Mutations in a minibinder against a Strongyloididae LRAT-like protein

The target was an LRAT-like domain-containing protein from Strongyloididae. Its site, made mostly of loops and strands, was engaged by a helical minibinder of 81 residues.

Target sequence: MSSGFLFDSQNFINDSLKPLFYDDRKYEKSEIFLPNKRPIETIFVSFNEIKDSLKPGDILEFKYPLFNHWAIFLGIYNCFYIVIHFRVVNPAPSMKHDIFIEPINTRNKVRINNINDHDVNRRLRSADEIRKLALERLEHHKKYNIITYNCKHFVNDLRYY

Starting binder sequence: MSAEEYFEEALKNAKKILRELIKNGDDGYGYNELMEWLVGLVKRLSKEHAKELAESVLDIAEENGANEDFKEKLEKLIKMI

This is the structural model for those sequences.
Amino acid sequence: MSSGFLFDSQNFINDSLKPLFYDDRKYEKSEIFLPNKRPIETIFVSFNEIKDSLKPGDILEFKYPLFNHWAIFLGIYNCFYIVIHFRVVNPAPSMKHDIFIEPINTRNKVRINNINDHDVNRRLRSADEIRKLALERLEHHKKYNIITYNCKHFVNDLRYY
Amino acid sequence: MSAEEYFEEALKNAKKILRELIKNGDDGYGYNELMEWLVGLVKRLSKEHAKELAESVLDIAEENGANEDFKEKLEKLIKMI
């Protein structure tokens, strides 16, 4: 088992610059096209325990033994639960981060953490807007200073204006 | 790239990043990202190289007063190798 985060994104999103056609049949249209305020912070549970509670645009927090990681749930595509996140590019011998749209990691505990939805100064994006911004960020390769910018900053930048 | 070349480059880069985090007084977020990368490296390296990498990083962290939570997690990483 390699890094546990790695997925062959070439094979998954062979046309990474075009929209994925998410299966939104179990979601209300308002949950996709309007801001969906959900200021909840769940406990960490297995993926199977939480998968049916996820709504597109939710911030997910992963608890690994030695570090935490943040991602945004984008939706269901070809029966995969899809996230966008800013993560280490493994197995490179230099530390690099990049943006990936890929299946969710199901091996570790995860929670929904939209607690910042309570912040009156933060304006929430709809899932549709988040999905569009995600593609724009993939197209516009941006250098990040890993000292000052991390996966948590990335998810907040996508979920909120 | 040979396994030895991979290891030497990873070690060089790990030391460089750690020194930079210490110099800039990182509040924990940079250390979290470094730990994620180190965990990935340990899984890719031989047991011998993984141990040498993690122990070398810990030596620098201890000598230079790195973030305490990072040092504690690094000690745990070493035990897992």
């Amino acid at each position: 088992m390699s890094s546990g985060f790695l997925f062959d994104s070439q094979n998954f999103i062979n046309d990474s610059l075009k929209p994925l056609f998410y299966d939104d049949r179990k979601y209300e249209k308002s949950e996709i096209f309007l801001p969906n305020k959900r200021p909840i912070e769940t406990i960490f549970v297995s993926f199977n325990e939480i998968k049916d509670s996820l709504k597109p645009g939710d911030i997910l927090e992963f608890k690994y033994p030695l570090f935490n990681h943040w991602a945004i749930f984008l939706g269901i595509y070809n029966c995969f639960y899809i996230v966008i996140h800013f993560r280490v590019v493994n197995p490179a011998p230099s530390m690099k981060h990049d943006i990936f749209i890929e299946p969710i990691n199901t091996r570790n505990k995860v929670r929904i953490n939209n607690i910042n939805d309570h912040d009156v100064n933060r304006r929430l994006r709809s899932a549709d807007e988040i999905r569009k911004l995600a593609l724009e960020r993939l197209e516009h390769h941006k250098k990040y200073n890993i000292i000052t910018y991390n996966c948590k900053h990335f998810v907040n930048d996508l979920r909120y204006y | 790239m040979s396994a030895e070349e991979y290891f030497e480059e990873a070690l060089k880069n790990a030391k460089k990043i750690l020194r930079e985090l210490i110099k800039n007084g990182d509040d924990g977020y940079g250390y979290n990202e470094l730990m994620e990368w180190l965990v990935g490296l340990v899984k890719r390296l031989s047991k011998e190289h993984a141990k040498e990498l993690a122990e070398s990083v810990l030596d620098i962290a201890e000598e230079n007063g790195a973030n305490e939570d990072f040092k504690e997690k690094l000690e745990k990483l070493i035990k897992m190798i």

Binder helix 1 lay along the target loop bearing Pro93 and Met95, helix 2 spanned target Phe67, Val88 and Lys152, and helix 4 met target Leu66. All structures and binding effects here were computed, so experiments might show otherwise.

The first step applied E36V/R44Q/K73M to the starting design, where binder Glu36 touched target Phe67 and Val88, Arg44 touched target Pro91, and Lys73 touched target Leu66. The mutations were predicted to weaken binding greatly. No reliable complex emerged, and the loss could not be assigned to any one change.

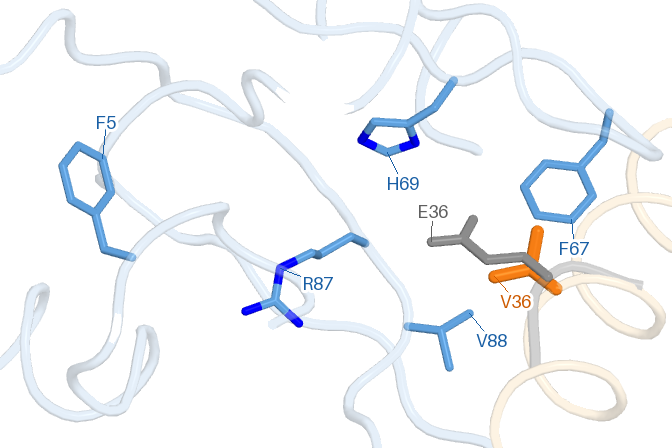
E36V near target Phe67 and Val88, with the old side chain gray, the new one orange and target residues blue. Dashes in these pictures mark polar contacts in a single prediction; the discussion ignores those that don't recur across predictions.

A10Y replaced binder Ala10, which rested against target Pro93. With A10Y, predicted binding weakened sharply. The binder had no dependable placement, perhaps because a tyrosine ring could not fit where a methyl group had met the loop.

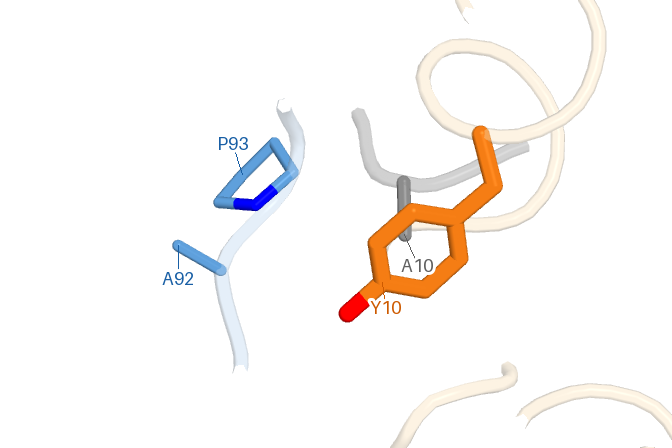
A10Y beside target Ala92 and Pro93.

N13H/M35F/K73Y altered binder Asn13, which hydrogen-bonded to the target's Pro93 backbone, Met35, which touched target Leu66 and Phe67, and Lys73, also against Leu66. Carrying these mutations, the binder was expected to be far weaker than the running best. Its position was uncertain; three new rings may have crowded the interface.

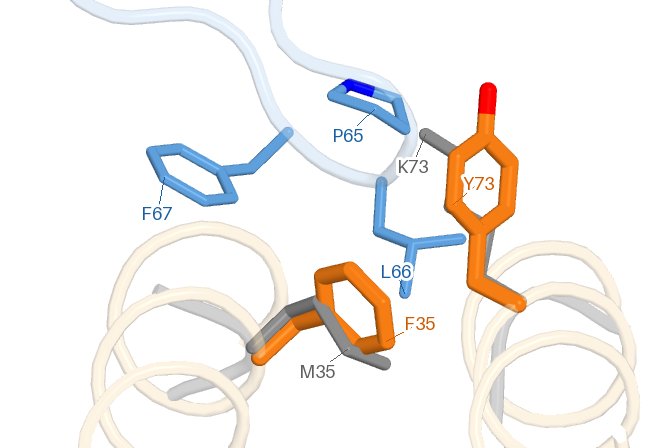
M35F/K73Y overlaid on the earlier design's pose, with target Pro65, Leu66 and Phe67.

E33I/L34Q/E36K changed binder helix 2, where Glu33 hydrogen-bonded to target His97 and the Cys151 backbone, Leu34 grazed target Met95, and Glu36 met target Phe67 and Val88. The variant was modelled as a much worse binder than the running best. No credible bound arrangement was available to explain why.

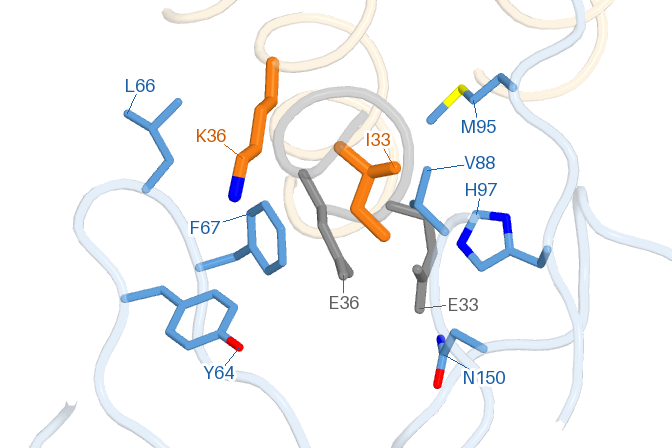
E33I/E36K among target Phe67, Val88, His97 and Asn150.

E9F exchanged binder Glu9, which lay against target Pro93, for an aromatic residue. In this variant, predicted recognition of the target was far poorer than in the running best. The complex was poorly defined. Although aromatic rings often stack on proline, this position apparently did not suit one.

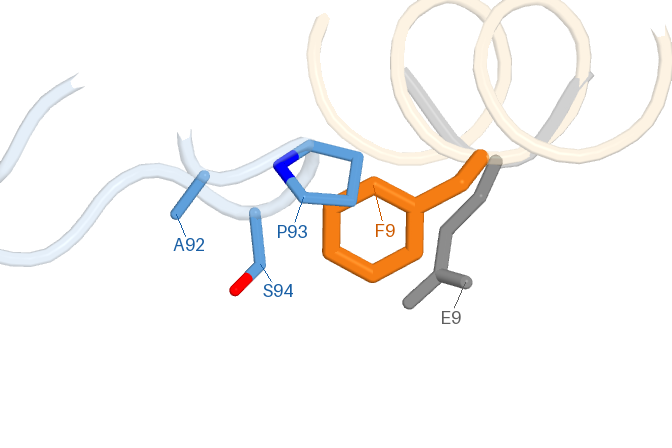
E9F overlaid on the earlier design's pose, with target Ala92, Pro93 and Ser94.

E9R/L34M/V39S changed binder Glu9 at target Pro93, Leu34 near target Met95, and Val39 against target Leu66 and Phe67. The combination greatly weakened predicted binding. No trustworthy contacts could be read, but charge reversal and the loss of valine's nonpolar surface were both plausible causes.

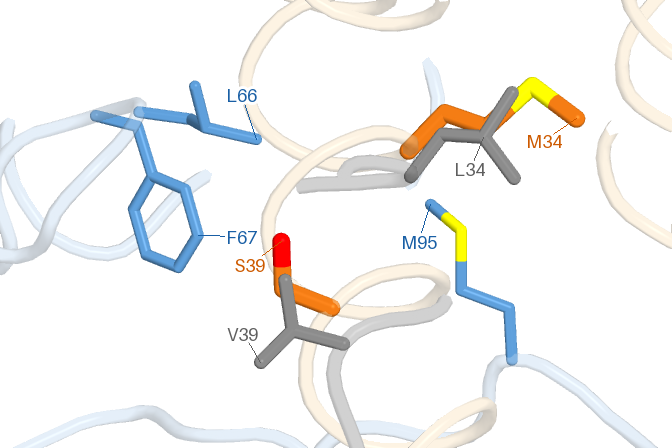
L34M/V39S with target Leu66, Phe67 and Met95.

N13S shortened binder Asn13, which touched target Ser94 as well as bonding to the Pro93 backbone. With N13S, computed binding fell steeply. The binder found no clear position, possibly because serine was too small to supply both the packing and the hydrogen bond.

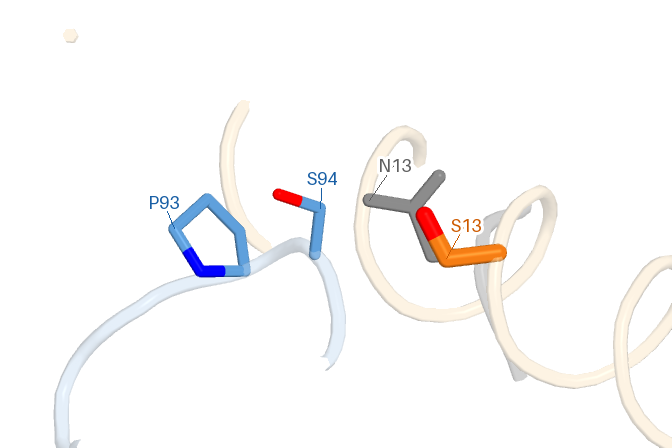
N13S beside target Pro93 and Ser94.

L21H/M35Q replaced binder Leu21, against target Ile147, and Met35, against target Leu66 and Phe67. Carrying both, the binder was predicted to be much weaker than the running best, still the starting design. Its placement was unresolved; polar groups probably suited these hydrophobic partners poorly.

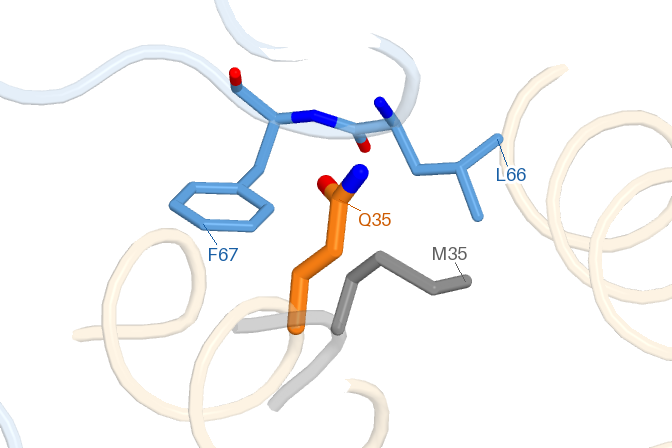
M35Q overlaid on the earlier design's pose, with target Leu66 and Phe67.

E9W put tryptophan in place of binder Glu9, next to target Pro93. The variant was computed to be a far worse binder than the running best. As with phenylalanine, no reliable complex formed, suggesting that this position disfavored bulky rings or needed its negative charge.

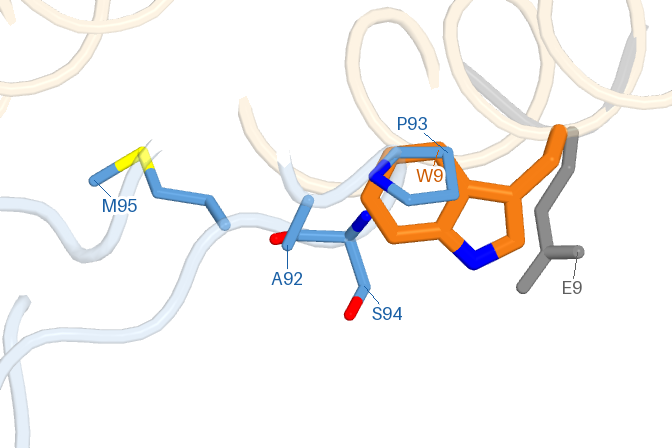
E9W overlaid on the earlier design's pose, with target Ala92 through Met95.

E36G removed the side chain of binder Glu36 from between target Phe67 and Val88. In this variant, predicted recognition was greatly improved, and it became the running best. Gly36 only brushed Phe67, and binder Leu21 lost its contact with target Ile147. Glycine probably avoided the cost of burying a carboxylate among hydrophobic groups. It may also have left room that valine and lysine, tried only in combinations, did not.

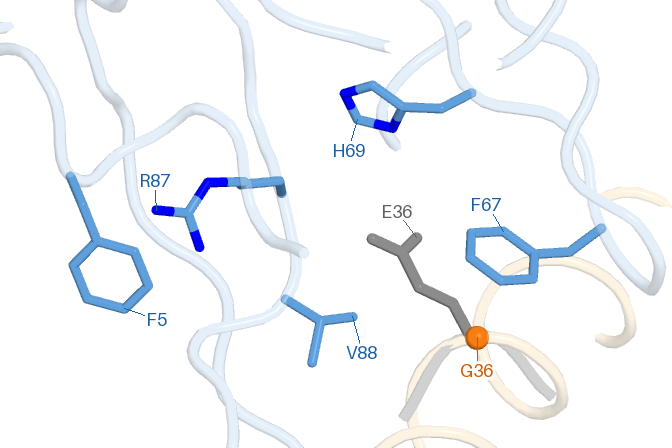
E36G near target Phe5, Phe67 and Val88.

Y29D/G40A was added to the E36G design, where binder Tyr29 touched target Trp70 and Lys152, and Gly40 barely reached target Asn90 and Pro91. The pair improved predicted binding and was carried forward. Asp29 formed a salt bridge with target Lys152, while Ala40 met target Phe7 and Pro91. Charge pairing, added packing or alanine's preference for helices could each have contributed.

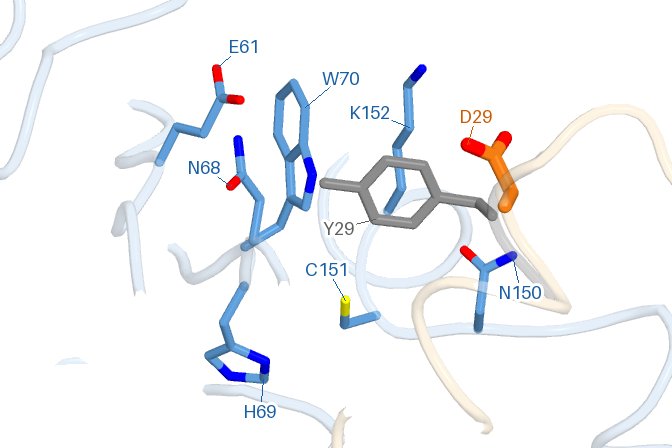
Y29D near target Trp70, Asn150 and Lys152.

L34K/V39N/K43E altered binder Leu34, near target Met95, Val39, against target Phe7, Leu66 and Phe67, and Lys43, which skimmed target Met1 and Phe7. With these mutations, modelled binding weakened severely. No dependable complex remained, plausibly because charged and polar groups now faced nonpolar surfaces.

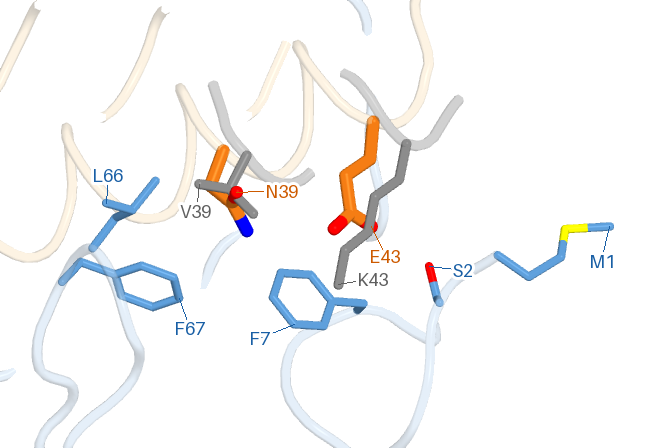
V39N/K43E overlaid on the earlier design's pose, with target Met1, Phe7, Leu66 and Phe67.

N24M/L34V/W37L changed binder Asn24 and Leu34, which grazed target Ile147 and Met95 respectively, and Trp37, which touched target Val88 and Pro93 through Met95 and hydrogen-bonded to the Ala92 backbone. Carrying them, the binder was expected to be weaker than the running best. Met24 reached target Ile147 and Thr148, Val34 made no lasting contact, and Leu37 met target Val88, Met95, His97 and Ile146. The new packing may not have repaid the loss of the indole and its hydrogen bond.

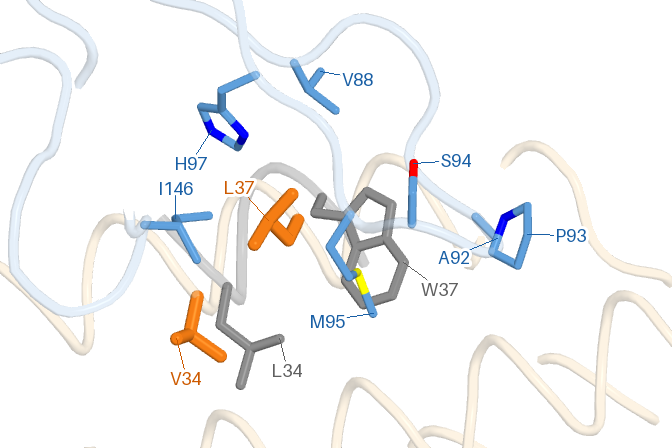
L34V/W37L among target Val88, Ala92, Pro93 and Met95.

N32L/V39W replaced binder Asn32, which touched target Phe67 and hydrogen-bonded to the Asn68 backbone, and Val39, against target Phe7, Leu66 and Phe67. The variant was predicted to be a much worse binder than the running best. Leu32 kept the Phe67 contact without the hydrogen bond, and Trp39 traded target Phe7 for Pro65. The lost bond or added bulk probably outweighed a new bond from binder Trp37 to the target's Ser94 backbone.

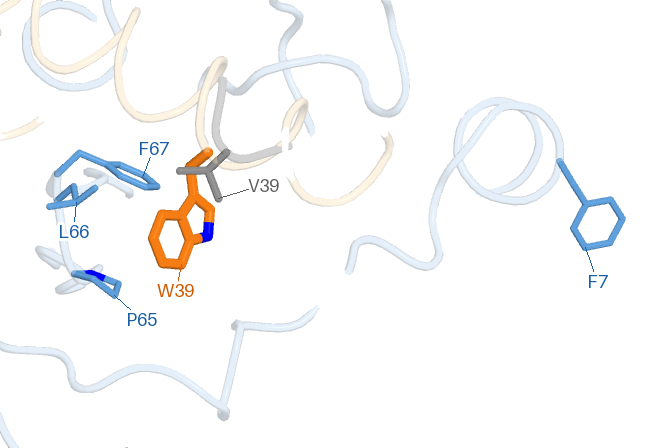
V39W with target Phe7, Pro65, Leu66 and Phe67.

N13T/L34F/K79E changed binder Asn13 at target Pro93 and Ser94, Leu34 at the edge of target Met95, and Lys79, which had no lasting target contact. In this variant, modelled recognition improved over the running best, and all three mutations were kept. Thr13 preserved the backbone hydrogen bond and packing, Phe34 settled against target Met95, and Glu79 stayed off the interface. Binder Glu33 gained packing with target His97, while binder Tyr6 and Trp37 lost touch with target Ala92 and Ser94 respectively. Fuller coverage of Met95 was a plausible cause, though no mutation was isolated.

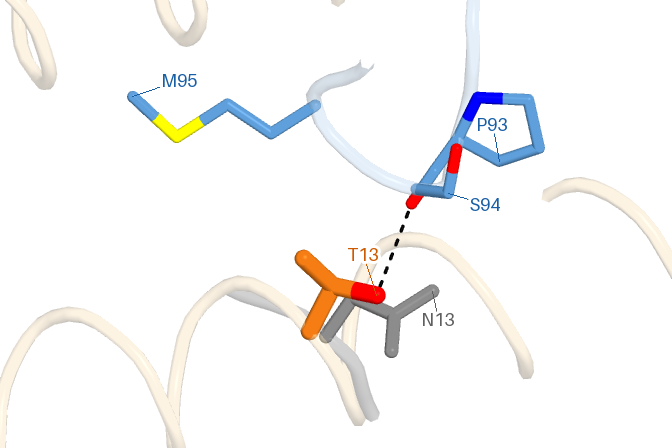
N13T beside target Pro93, Ser94 and Met95.

I17V/K23E/E33S altered binder Ile17, against target Met95 and Ile147, Lys23, off the interface, and Glu33, hydrogen-bonded to target His97 and Cys151. The mutations had little effect on predicted binding and were not kept. Val17 retained both partners, Glu23 made no steady contact, and Ser33 only skimmed the target. Glu33's hydrogen bonds therefore seemed dispensable, unless the other changes offset their loss.

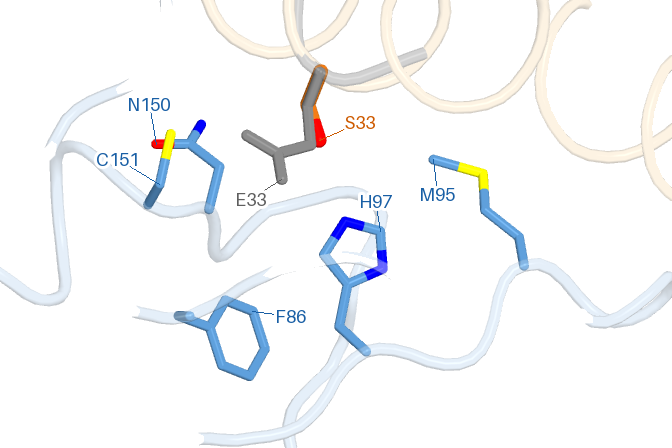
E33S near target His97, Asn150 and Cys151.

D29W/F34L/A40V replaced binder Asp29, paired with target Lys152, Phe34, against target Met95, and Ala40, by then against target Phe5. With these mutations, computed binding weakened greatly. Trp29 lay against target Asn68, Trp70 and Lys152 without a salt bridge, Leu34 still met Met95, and Val40 shifted to target Val88. Binder Tyr6 also lost its hydrogen bond to the target's Pro91 backbone. The missing polar interactions and altered packing may have shared responsibility.

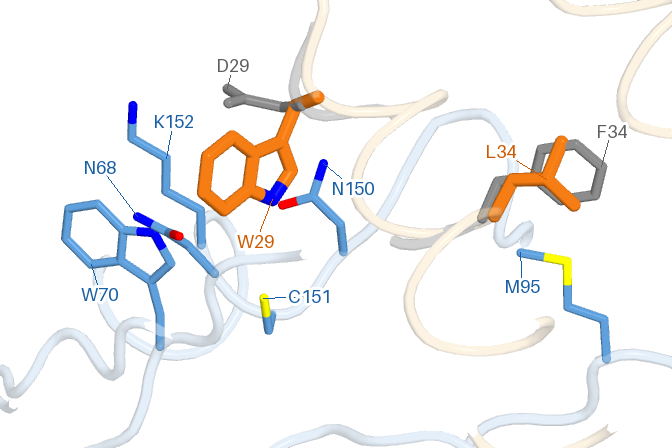
D29W/F34L with target Asn68, Trp70, Met95 and Lys152.

The best design overall carried N13T/Y29D/L34F/E36G/G40A/K79E. It had a well-defined modelled interface and was predicted to bind far better than the starting design.

Final binder sequence: MSAEEYFEEALKTAKKILRELIKNGDDGDGYNEFMGWLVALVKRLSKEHAKELAESVLDIAEENGANEDFKEKLEKLIEMI

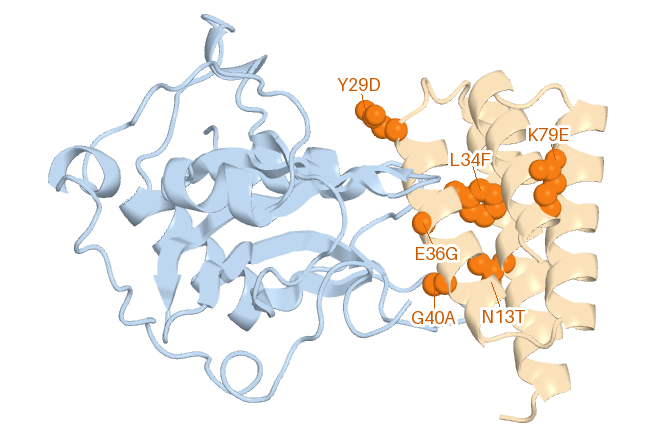
The final complex, with the target pale blue, the binder pale orange and side chains that differ from the start as orange spheres.

The predictions most clearly favored glycine over glutamate at binder position 36, facing target Phe67 and Val88. Along the target's Pro93 loop, they favored binder Glu9, a small Ala10, threonine or asparagine at 13, and probably Trp37. Evidence from combined mutations supported aspartate at binder position 29 opposite target Lys152, phenylalanine at 34 against target Met95, and alanine at 40. It also supported keeping binder Asn32 for its backbone hydrogen bond, and the moderately sized, nonpolar Met35 and Val39 against target Leu66 and Phe67.

The predictions disfavored aromatic rings at binder positions 9 and 10 and serine at 13. Less certainly, they argued against polar residues at 34, 35 and 39, and large rings at 35 and 39. Overall, matching size and polarity to the target surface appeared to matter more than adding contacts.